Interviewer: The target is thioredoxin from Bacteroidales: MVAADASAPLGKGLVKNGLPVIVDFSAEWCPPCRKLKPIFTELKGVYAGKVDFVTVNVDSMPELSQDFRVESIPALIYLNAEGEEIYRSVGFQTGEQIKSDISKYFSK

The starting antibody Fv is: VH: QVQLVQSGAEVKKPGASVKVSCKASGYTSTYSSIHWVRQAPGQGLEWMGETFPGYDYTTYNEKFKGKATMTRDTSTSTAYMELSSLRSEDTAVYYCTIDLGKPPGLDYWGQGTLVTVSS VL: DIVMTQTPLSLSVTPGQPASISCRSSQSLVDSDGNTYLEWYLQKPGQSPKLLIYKVSNRASGVPDRFSGSGSGTGFTLKISRVEAEDVGVYYCFQDGYIPSTFGGGTKLEIK

Modelled complex:
């Protein structure tokens, strides 16, 4: 018997060009989200071609936030190149913490 | 109506430490943040750091890393700022203030706590 | 660190006349969503600071409509259309979008 079809990973549509992705779930009314945004923008430049960085506004994309079961923001969700979630953090993170998590969870 | 009430004035000798409290009443949300602001005598306002009460994390002005430690107790709605190894230049009024997130801005301020460091 | 530079350092204004205070940031305060977390505060003598303006141009609750804010990018202005005696104090601009959050040096307003 052939194996049953598996559903595509939840984050498949967020993966471009075969790169792992960090998804930032955020909102305008969230003070730590505001402070994370410049950090995220800087890291997007540092990891160009190696890791993609995507911001999702939970007010404009509530279904995506619900699908990932994001209950608190900011939330950073780490997707491998197949779109599978391999790690998440909730709450404010420094650029150094994010770089450390990239090294730990994304093989170079 | 949100109110922030700070602990009273302190006189300390160089080398001591001090812990200033800031009790919030009225309303506090998971996404509000508490800032600490210093004002030395005759000087302007200086941002020291921000604590995110819903997440156990603080961002510091680099100038105050190692000098200031900001903590909170969510069960009592109280934020704390401890200053260590006090020097005369730490003499200032220290304010706590809160950003509720909607709308943004530091709309509620404590009355300030004067910390005087003298020998 | 983003340096916030206010001009003038002080001004004396005849009651009923307008006043204008400038604030310039060392880099653009516009974030990737197009928001600018630039605020204005008044500290009256012997008091804690009070929020006047948030997000460049929005008056905080209870702030008289004679106060207005404007600007974009790196240049911002607080205007008082008709200065009153109660407006005496030190005005600060403040950016709260980038760590560390930074105050301007202050502008002292006096009545002449």

Designer: Every structure and effect here comes from a prediction model, not from measurement.

Interviewer: Numbering each chain sequentially, with H: for heavy, L: for light and no prefix for the target, what do H:Y31I and H:K102Y do?

Designer: Both original residues rest on Trp29, and H:Tyr31 also contacts Ile73 and hydrogen-bonds to its backbone. The design ranks far lower. Both replacements reach Trp29, but H:Ile31 and H:Tyr55 no longer pack against Ile73. Isoleucine lacks tyrosine's reach and hydroxyl, which probably contributes.

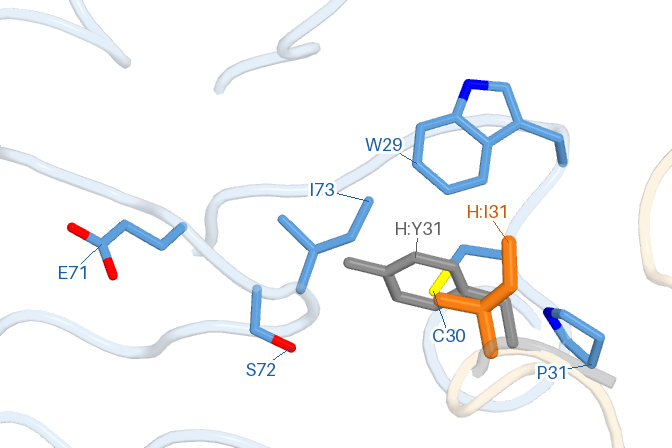
H:Y31I near Trp29 and Ile73, with the old side chain gray, the new one orange and target residues blue. Throughout, dashed lines are the polar contacts of just the one model drawn; the description keeps to bonds found in a majority of the models.

Interviewer: And L:Y37T with L:Y98W?

Designer: These tyrosines lie against Arg34 and Pro38, respectively. Predicted binding is weaker. Both contacts survive, but H:Tyr31 loses its hydrogen bond, so the changed sizes may shift the fit.

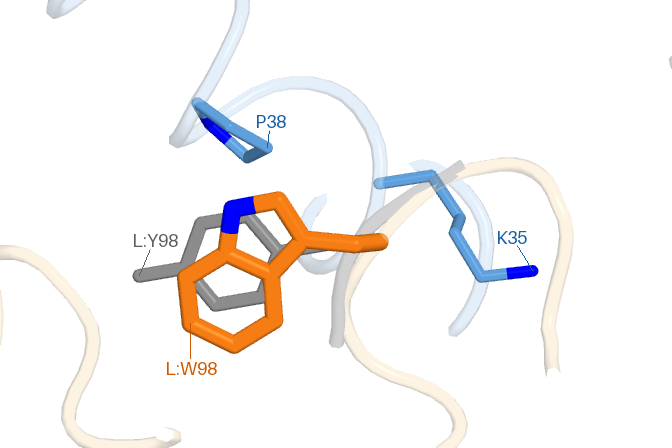
L:Y98W beside Lys35 and Pro38.

Interviewer: What about H:Y31E and H:F52N?

Designer: H:Tyr31 spans Trp29 and Ile73, while H:Phe52 meets Pro32 and Phe92. The modelled interaction gets much weaker. Both replacements only graze the target, and polar groups are probably poor substitutes for rings on this hydrophobic surface.

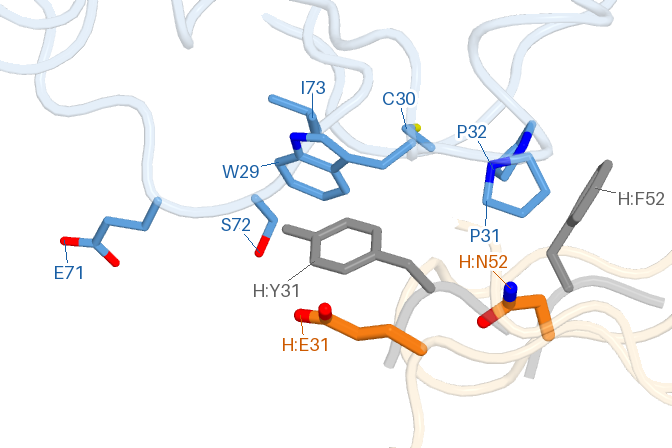
H:Y31E and H:F52N near Trp29, Pro31, Pro32 and Ile73.

Interviewer: Suppose the swaps are H:K102R and L:G97L?

Designer: H:Lys102 leans on Trp29, and L:Gly97 just brushes Arg34, Lys35 and Pro38. This ranks higher and becomes the best design so far. Arginine keeps the Trp29 contact, while leucine packs against Arg34 and Pro38. Filling the space beside glycine plausibly helps, though either swap could be responsible.

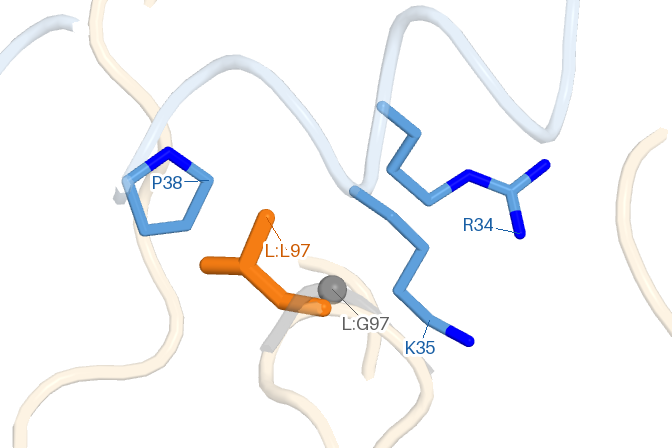
L:G97L with Arg34, Lys35 and Pro38.

Interviewer: From there, how do H:Y57W, H:P104Q and L:N35T fare?

Designer: H:Tyr57 covers Phe92 and Thr94, H:Pro104 skims Arg34, and L:Asn35 hydrogen-bonds to Glu28. The design ranks much worse. Tryptophan keeps both contacts and glutamine bonds to Glu28's backbone, but threonine loses touch. Light-chain packing on Arg34, Lys37 and Phe92 also thins, perhaps outweighing the gains.

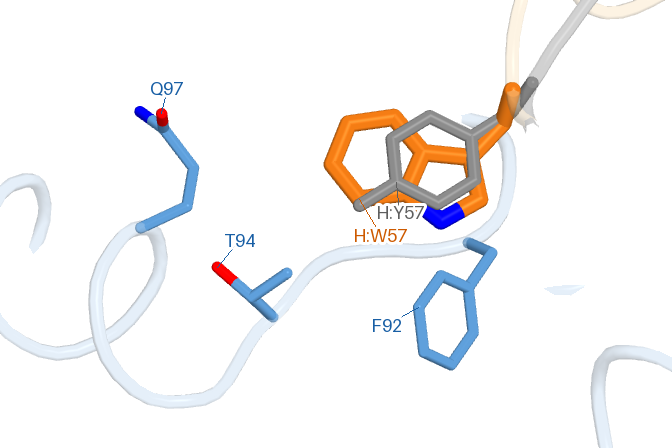
H:Y57W near Phe92 and Thr94.

Interviewer: What happens with H:Y57F and L:D96N?

Designer: H:Tyr57 again starts on Phe92 and Thr94, and L:Asp96 forms salt bridges with Arg34 and Lys35. Predicted binding is stronger, making this the best design so far. Phenylalanine keeps only Phe92, and asparagine hydrogen-bonds to Lys35. The hydroxyl and charge seem dispensable, but the contacts don't clearly explain the gain.

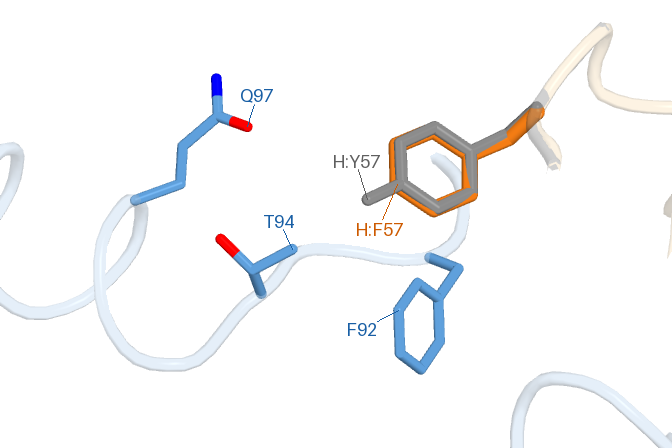
H:Y57F beside Phe92 and Thr94.

Interviewer: Take H:Y31H, L:D33L and L:L97Y.

Designer: H:Tyr31 holds Trp29 and Ile73, L:Asp33 pairs with Lys37 but sits near the like-charged Glu28, and L:Leu97 meets Arg34 and Pro38. By the model, this is far less likely to bind. Histidine makes no stable contact, leucine forfeits the salt bridge, and the new tyrosine trades Arg34 for Lys37. Any of these could contribute.

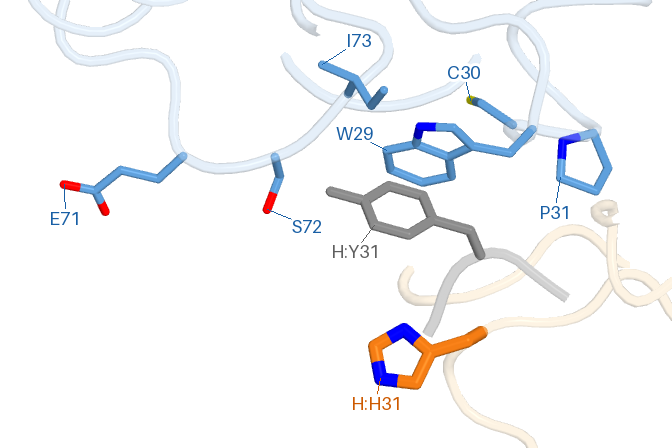
H:Y31H near Trp29 and Ile73.

Interviewer: How about H:D99E and L:I99L?

Designer: H:Asp99 touches Pro31 and forms a salt bridge with Arg34, while L:Ile99 lies against Lys35 and Phe92. The ranking is about level, so neither is kept. Those contacts all persist, as expected when charge and hydrophobicity are conserved.

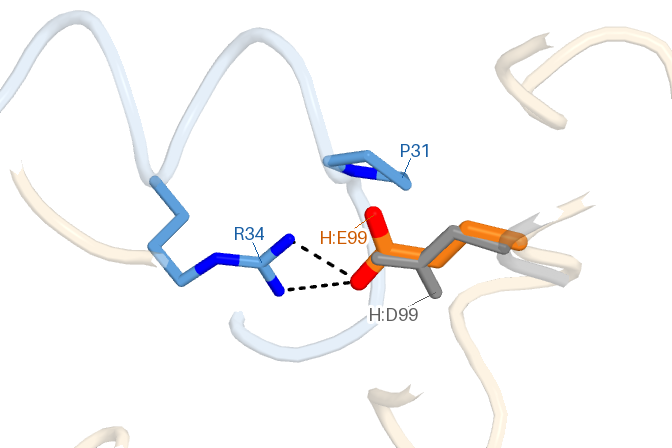
H:D99E with Pro31 and Arg34.

Interviewer: And L:I99L paired with H:I34L?

Designer: L:Ile99 sits on Lys35 and Phe92, whereas H:Ile34 has no lasting target contact. This ranks lower, with unchanged contacts that offer no explanation. Since L:I99L was tolerated in the previous pair, H:I34L may be disturbing the antibody's internal packing.

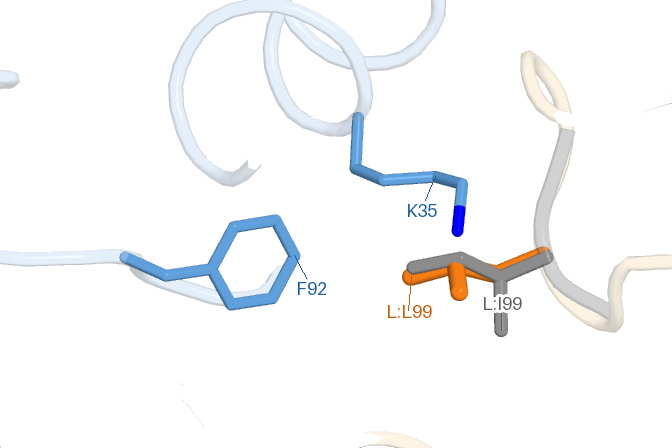
L:I99L beside Lys35 and Phe92.

Interviewer: What comes of H:G101E, L:D31N and L:Y37N?

Designer: H:Gly101 lies lightly against Glu28, Trp29, Pro31 and Arg34. L:Asp31 grazes Lys37, and L:Tyr37 rests on Arg34. Predicted binding is far weaker, and the model finds no reliable placement, so new contacts are unknown. Glutamate might crowd the site or repel Glu28, and Arg34 loses an aromatic partner.

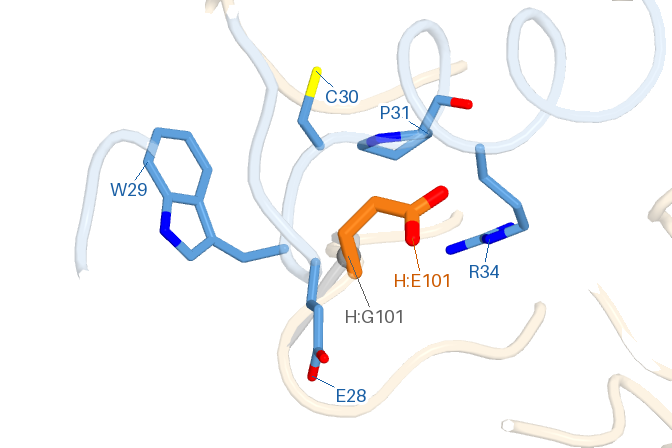
H:G101E laid onto the earlier design's pose, near Glu28, Trp29, Pro31 and Arg34.

Interviewer: Where do H:P104A and L:S32T lead?

Designer: Both positions are peripheral, with H:Pro104 skimming Arg34 and L:Ser32 skimming Lys37 and Thr41. The design ranks worse. Contacts stay equally faint and don't account for it, though proline may help hold its loop in shape.

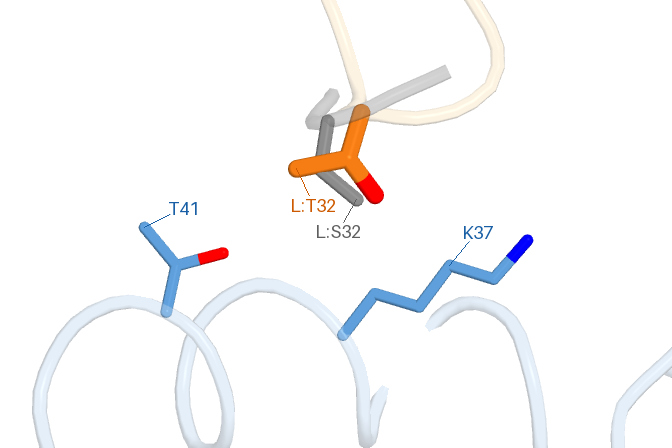
L:S32T near Lys37 and Thr41.

Interviewer: Consider H:P53I, H:D99E and L:Y37W.

Designer: H:Pro53 makes no consistent contact, H:Asp99 meets Pro31 and Arg34, and L:Tyr37 lies on Arg34. The modelled interaction gets stronger, and this is now the best design so far. Isoleucine stays off the target, glutamate keeps its partners, and tryptophan spans Glu28 and Arg34. L:Lys55 regains a salt bridge with Glu28, though L:Asn35 loses its bond there. The broader ring may help, but no swap is isolated.

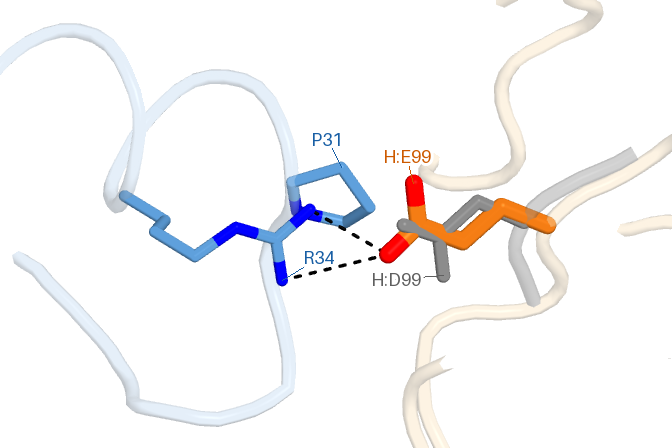
H:D99E alongside Pro31 and Arg34.

Interviewer: With that as the base, what about H:F52L and H:Y55F?

Designer: H:Phe52 contacts Pro32, Lys35 and Phe92. H:Tyr55 nestles among Pro32, Ile73, Pro74, Val90 and Gly91, hydrogen-bonding to Ile73's backbone. The ranking falls sharply. Leucine keeps only Pro32, while phenylalanine loses Pro32 and Ile73, bond included. Hydrophobicity alone seems insufficient here without the reach and the backbone bond.

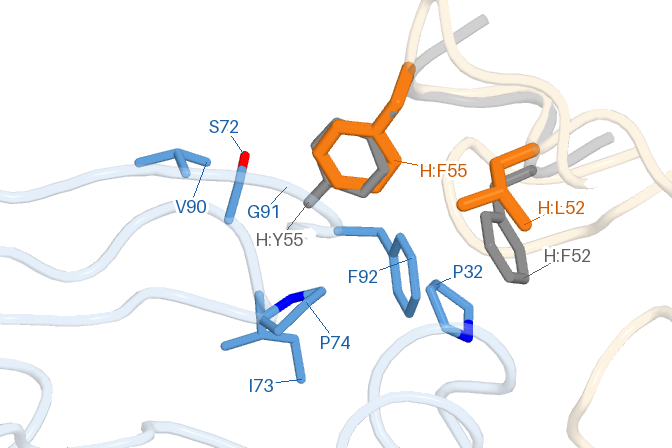
H:Y55F and H:F52L among Pro32, Ile73, Pro74 and Phe92.

Interviewer: And H:F57M, H:T59V and L:S32N?

Designer: H:Phe57 and H:Thr59 both touch Phe92, while L:Ser32 brushes Lys37 and Thr41. Predicted binding is essentially unchanged, so none carries forward. Methionine and valine still meet Phe92, which seems to accept varied nonpolar partners. Asparagine packs against Lys37 and hydrogen-bonds to Thr55, without net benefit.

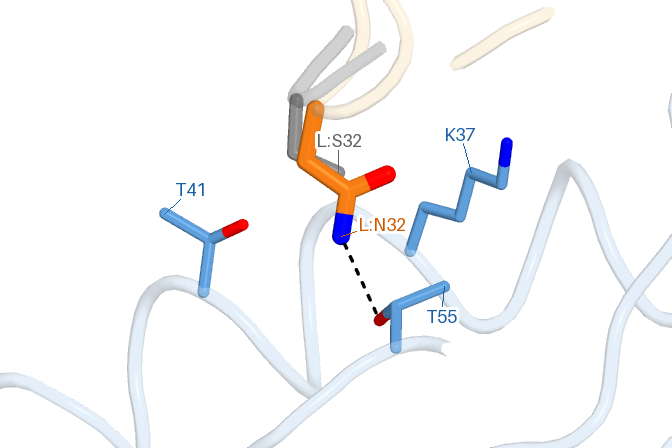
L:S32N with Lys37, Thr41 and Thr55.

Interviewer: How does the model treat H:Y31D and H:R102Y?

Designer: H:Tyr31 contacts Trp29, Cys30 and Ile73, with its backbone bond to the last, and H:Arg102 lies on Trp29. The design ranks lower. Aspartate keeps only Trp29, which the new tyrosine hardly reaches. Like isoleucine, glutamate and histidine, aspartate misses Ile73, suggesting that tyrosine's reach matters.

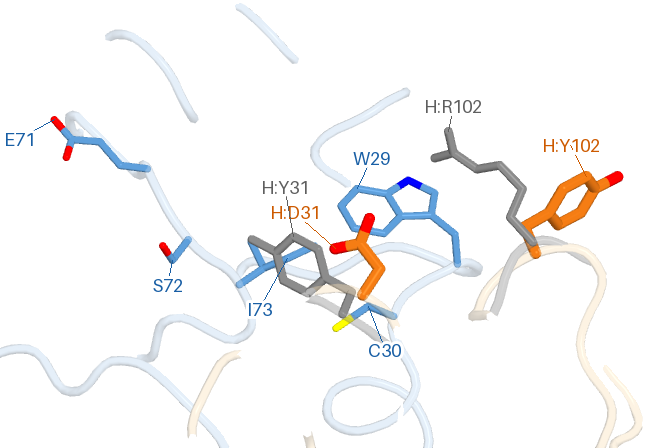
H:Y31D and H:R102Y near Trp29, Cys30 and Ile73.

Interviewer: What follows from H:F57S and L:S101Q?

Designer: H:Phe57 rests on Phe92, and L:Ser101 hydrogen-bonds to Lys35. The modelled interaction gets weaker. Serine scarcely reaches Phe92, and glutamine touches Lys35 without the bond. Lost hydrophobic cover and lost polar pairing could both matter.

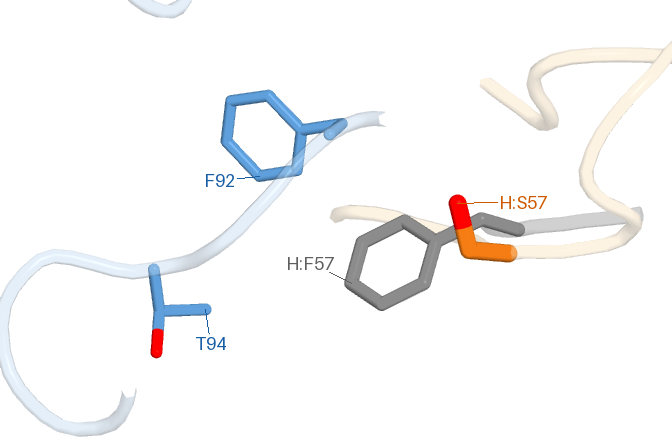
H:F57S near Phe92 and Thr94.

Interviewer: What of H:G101L and L:K55R?

Designer: H:Gly101 grazes Trp29 and Pro31, and L:Lys55 forms a salt bridge with Glu28. The model rates this less likely to bind. Leucine packs against Trp29 and Pro31, but arginine loses Glu28, as does L:Trp37, and L:Asp33 ends up near that like charge. The disruption around Glu28 probably outweighs the added packing.

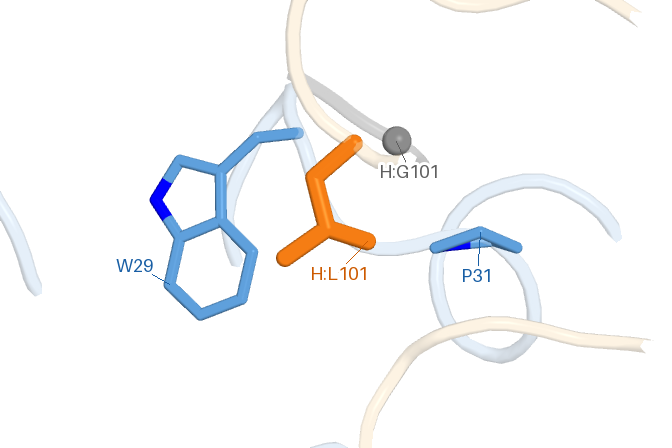
H:G101L beside Trp29 and Pro31.

Interviewer: And H:Y55Q with L:S101D?

Designer: H:Tyr55 sits between Pro32 and Val90, bonded to Ile73's backbone, while L:Ser101 bonds to Lys35. The ranking holds roughly steady, so neither is adopted. Glutamine contacts Gly91 and Phe92, bonding to Phe92's backbone, and aspartate forms a salt bridge with Lys35. These may offset the lost ring.

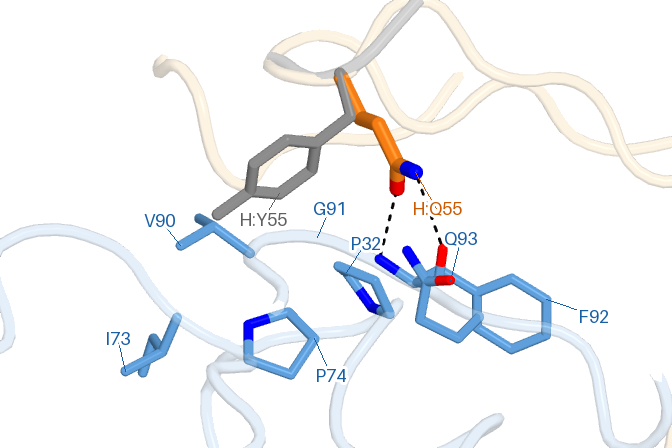
H:Y55Q near Ile73, Gly91 and Phe92.

Interviewer: Which design is best overall?

Designer: The one combining H:P53I, H:Y57F, H:D99E, H:K102R, L:Y37W, L:D96N and L:G97L. It ranks far higher than the start, with a confidently predicted interface.

Its sequence is: VH: QVQLVQSGAEVKKPGASVKVSCKASGYTSTYSSIHWVRQAPGQGLEWMGETFIGYDFTTYNEKFKGKATMTRDTSTSTAYMELSSLRSEDTAVYYCTIELGRPPGLDYWGQGTLVTVSS VL: DIVMTQTPLSLSVTPGQPASISCRSSQSLVDSDGNTWLEWYLQKPGQSPKLLIYKVSNRASGVPDRFSGSGSGTGFTLKISRVEAEDVGVYYCFQNLYIPSTFGGGTKLEIK

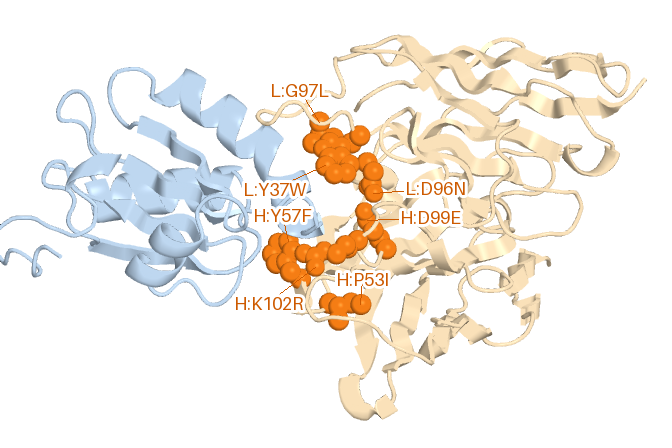
The final complex, with the target pale blue, the binder pale orange and side chains that differ from the start as orange spheres.

Interviewer: What does this target want from a binder?

Designer: The predictions favor aromatic cover of its hydrophobic patch, with hydrogen bonds to exposed backbone. H:Tyr31 spans Trp29 and Ile73, H:Phe52 spans Pro32 and Phe92, and H:Tyr55 also bonds to Ile73, although glutamine is tolerated there alongside L:S101D. Phe92 suits phenylalanine or methionine at H:57, and Trp29 suits a long basic side chain at H:102.

For the charged residues, they favor an acid at H:99 and a large ring at L:37 against Arg34, with leucine at L:97 reaching Pro38. Lys35 takes H:Glu50 and polar partners at L:96 and L:101, Lys37 takes L:Asp33, and Glu28 takes L:Lys55.

They argue against replacing H:Tyr31 or H:Phe52, shrinking L:37, enlarging H:Gly101 or removing H:Pro104. Since swaps always come in groups, each of these preferences remains an inference.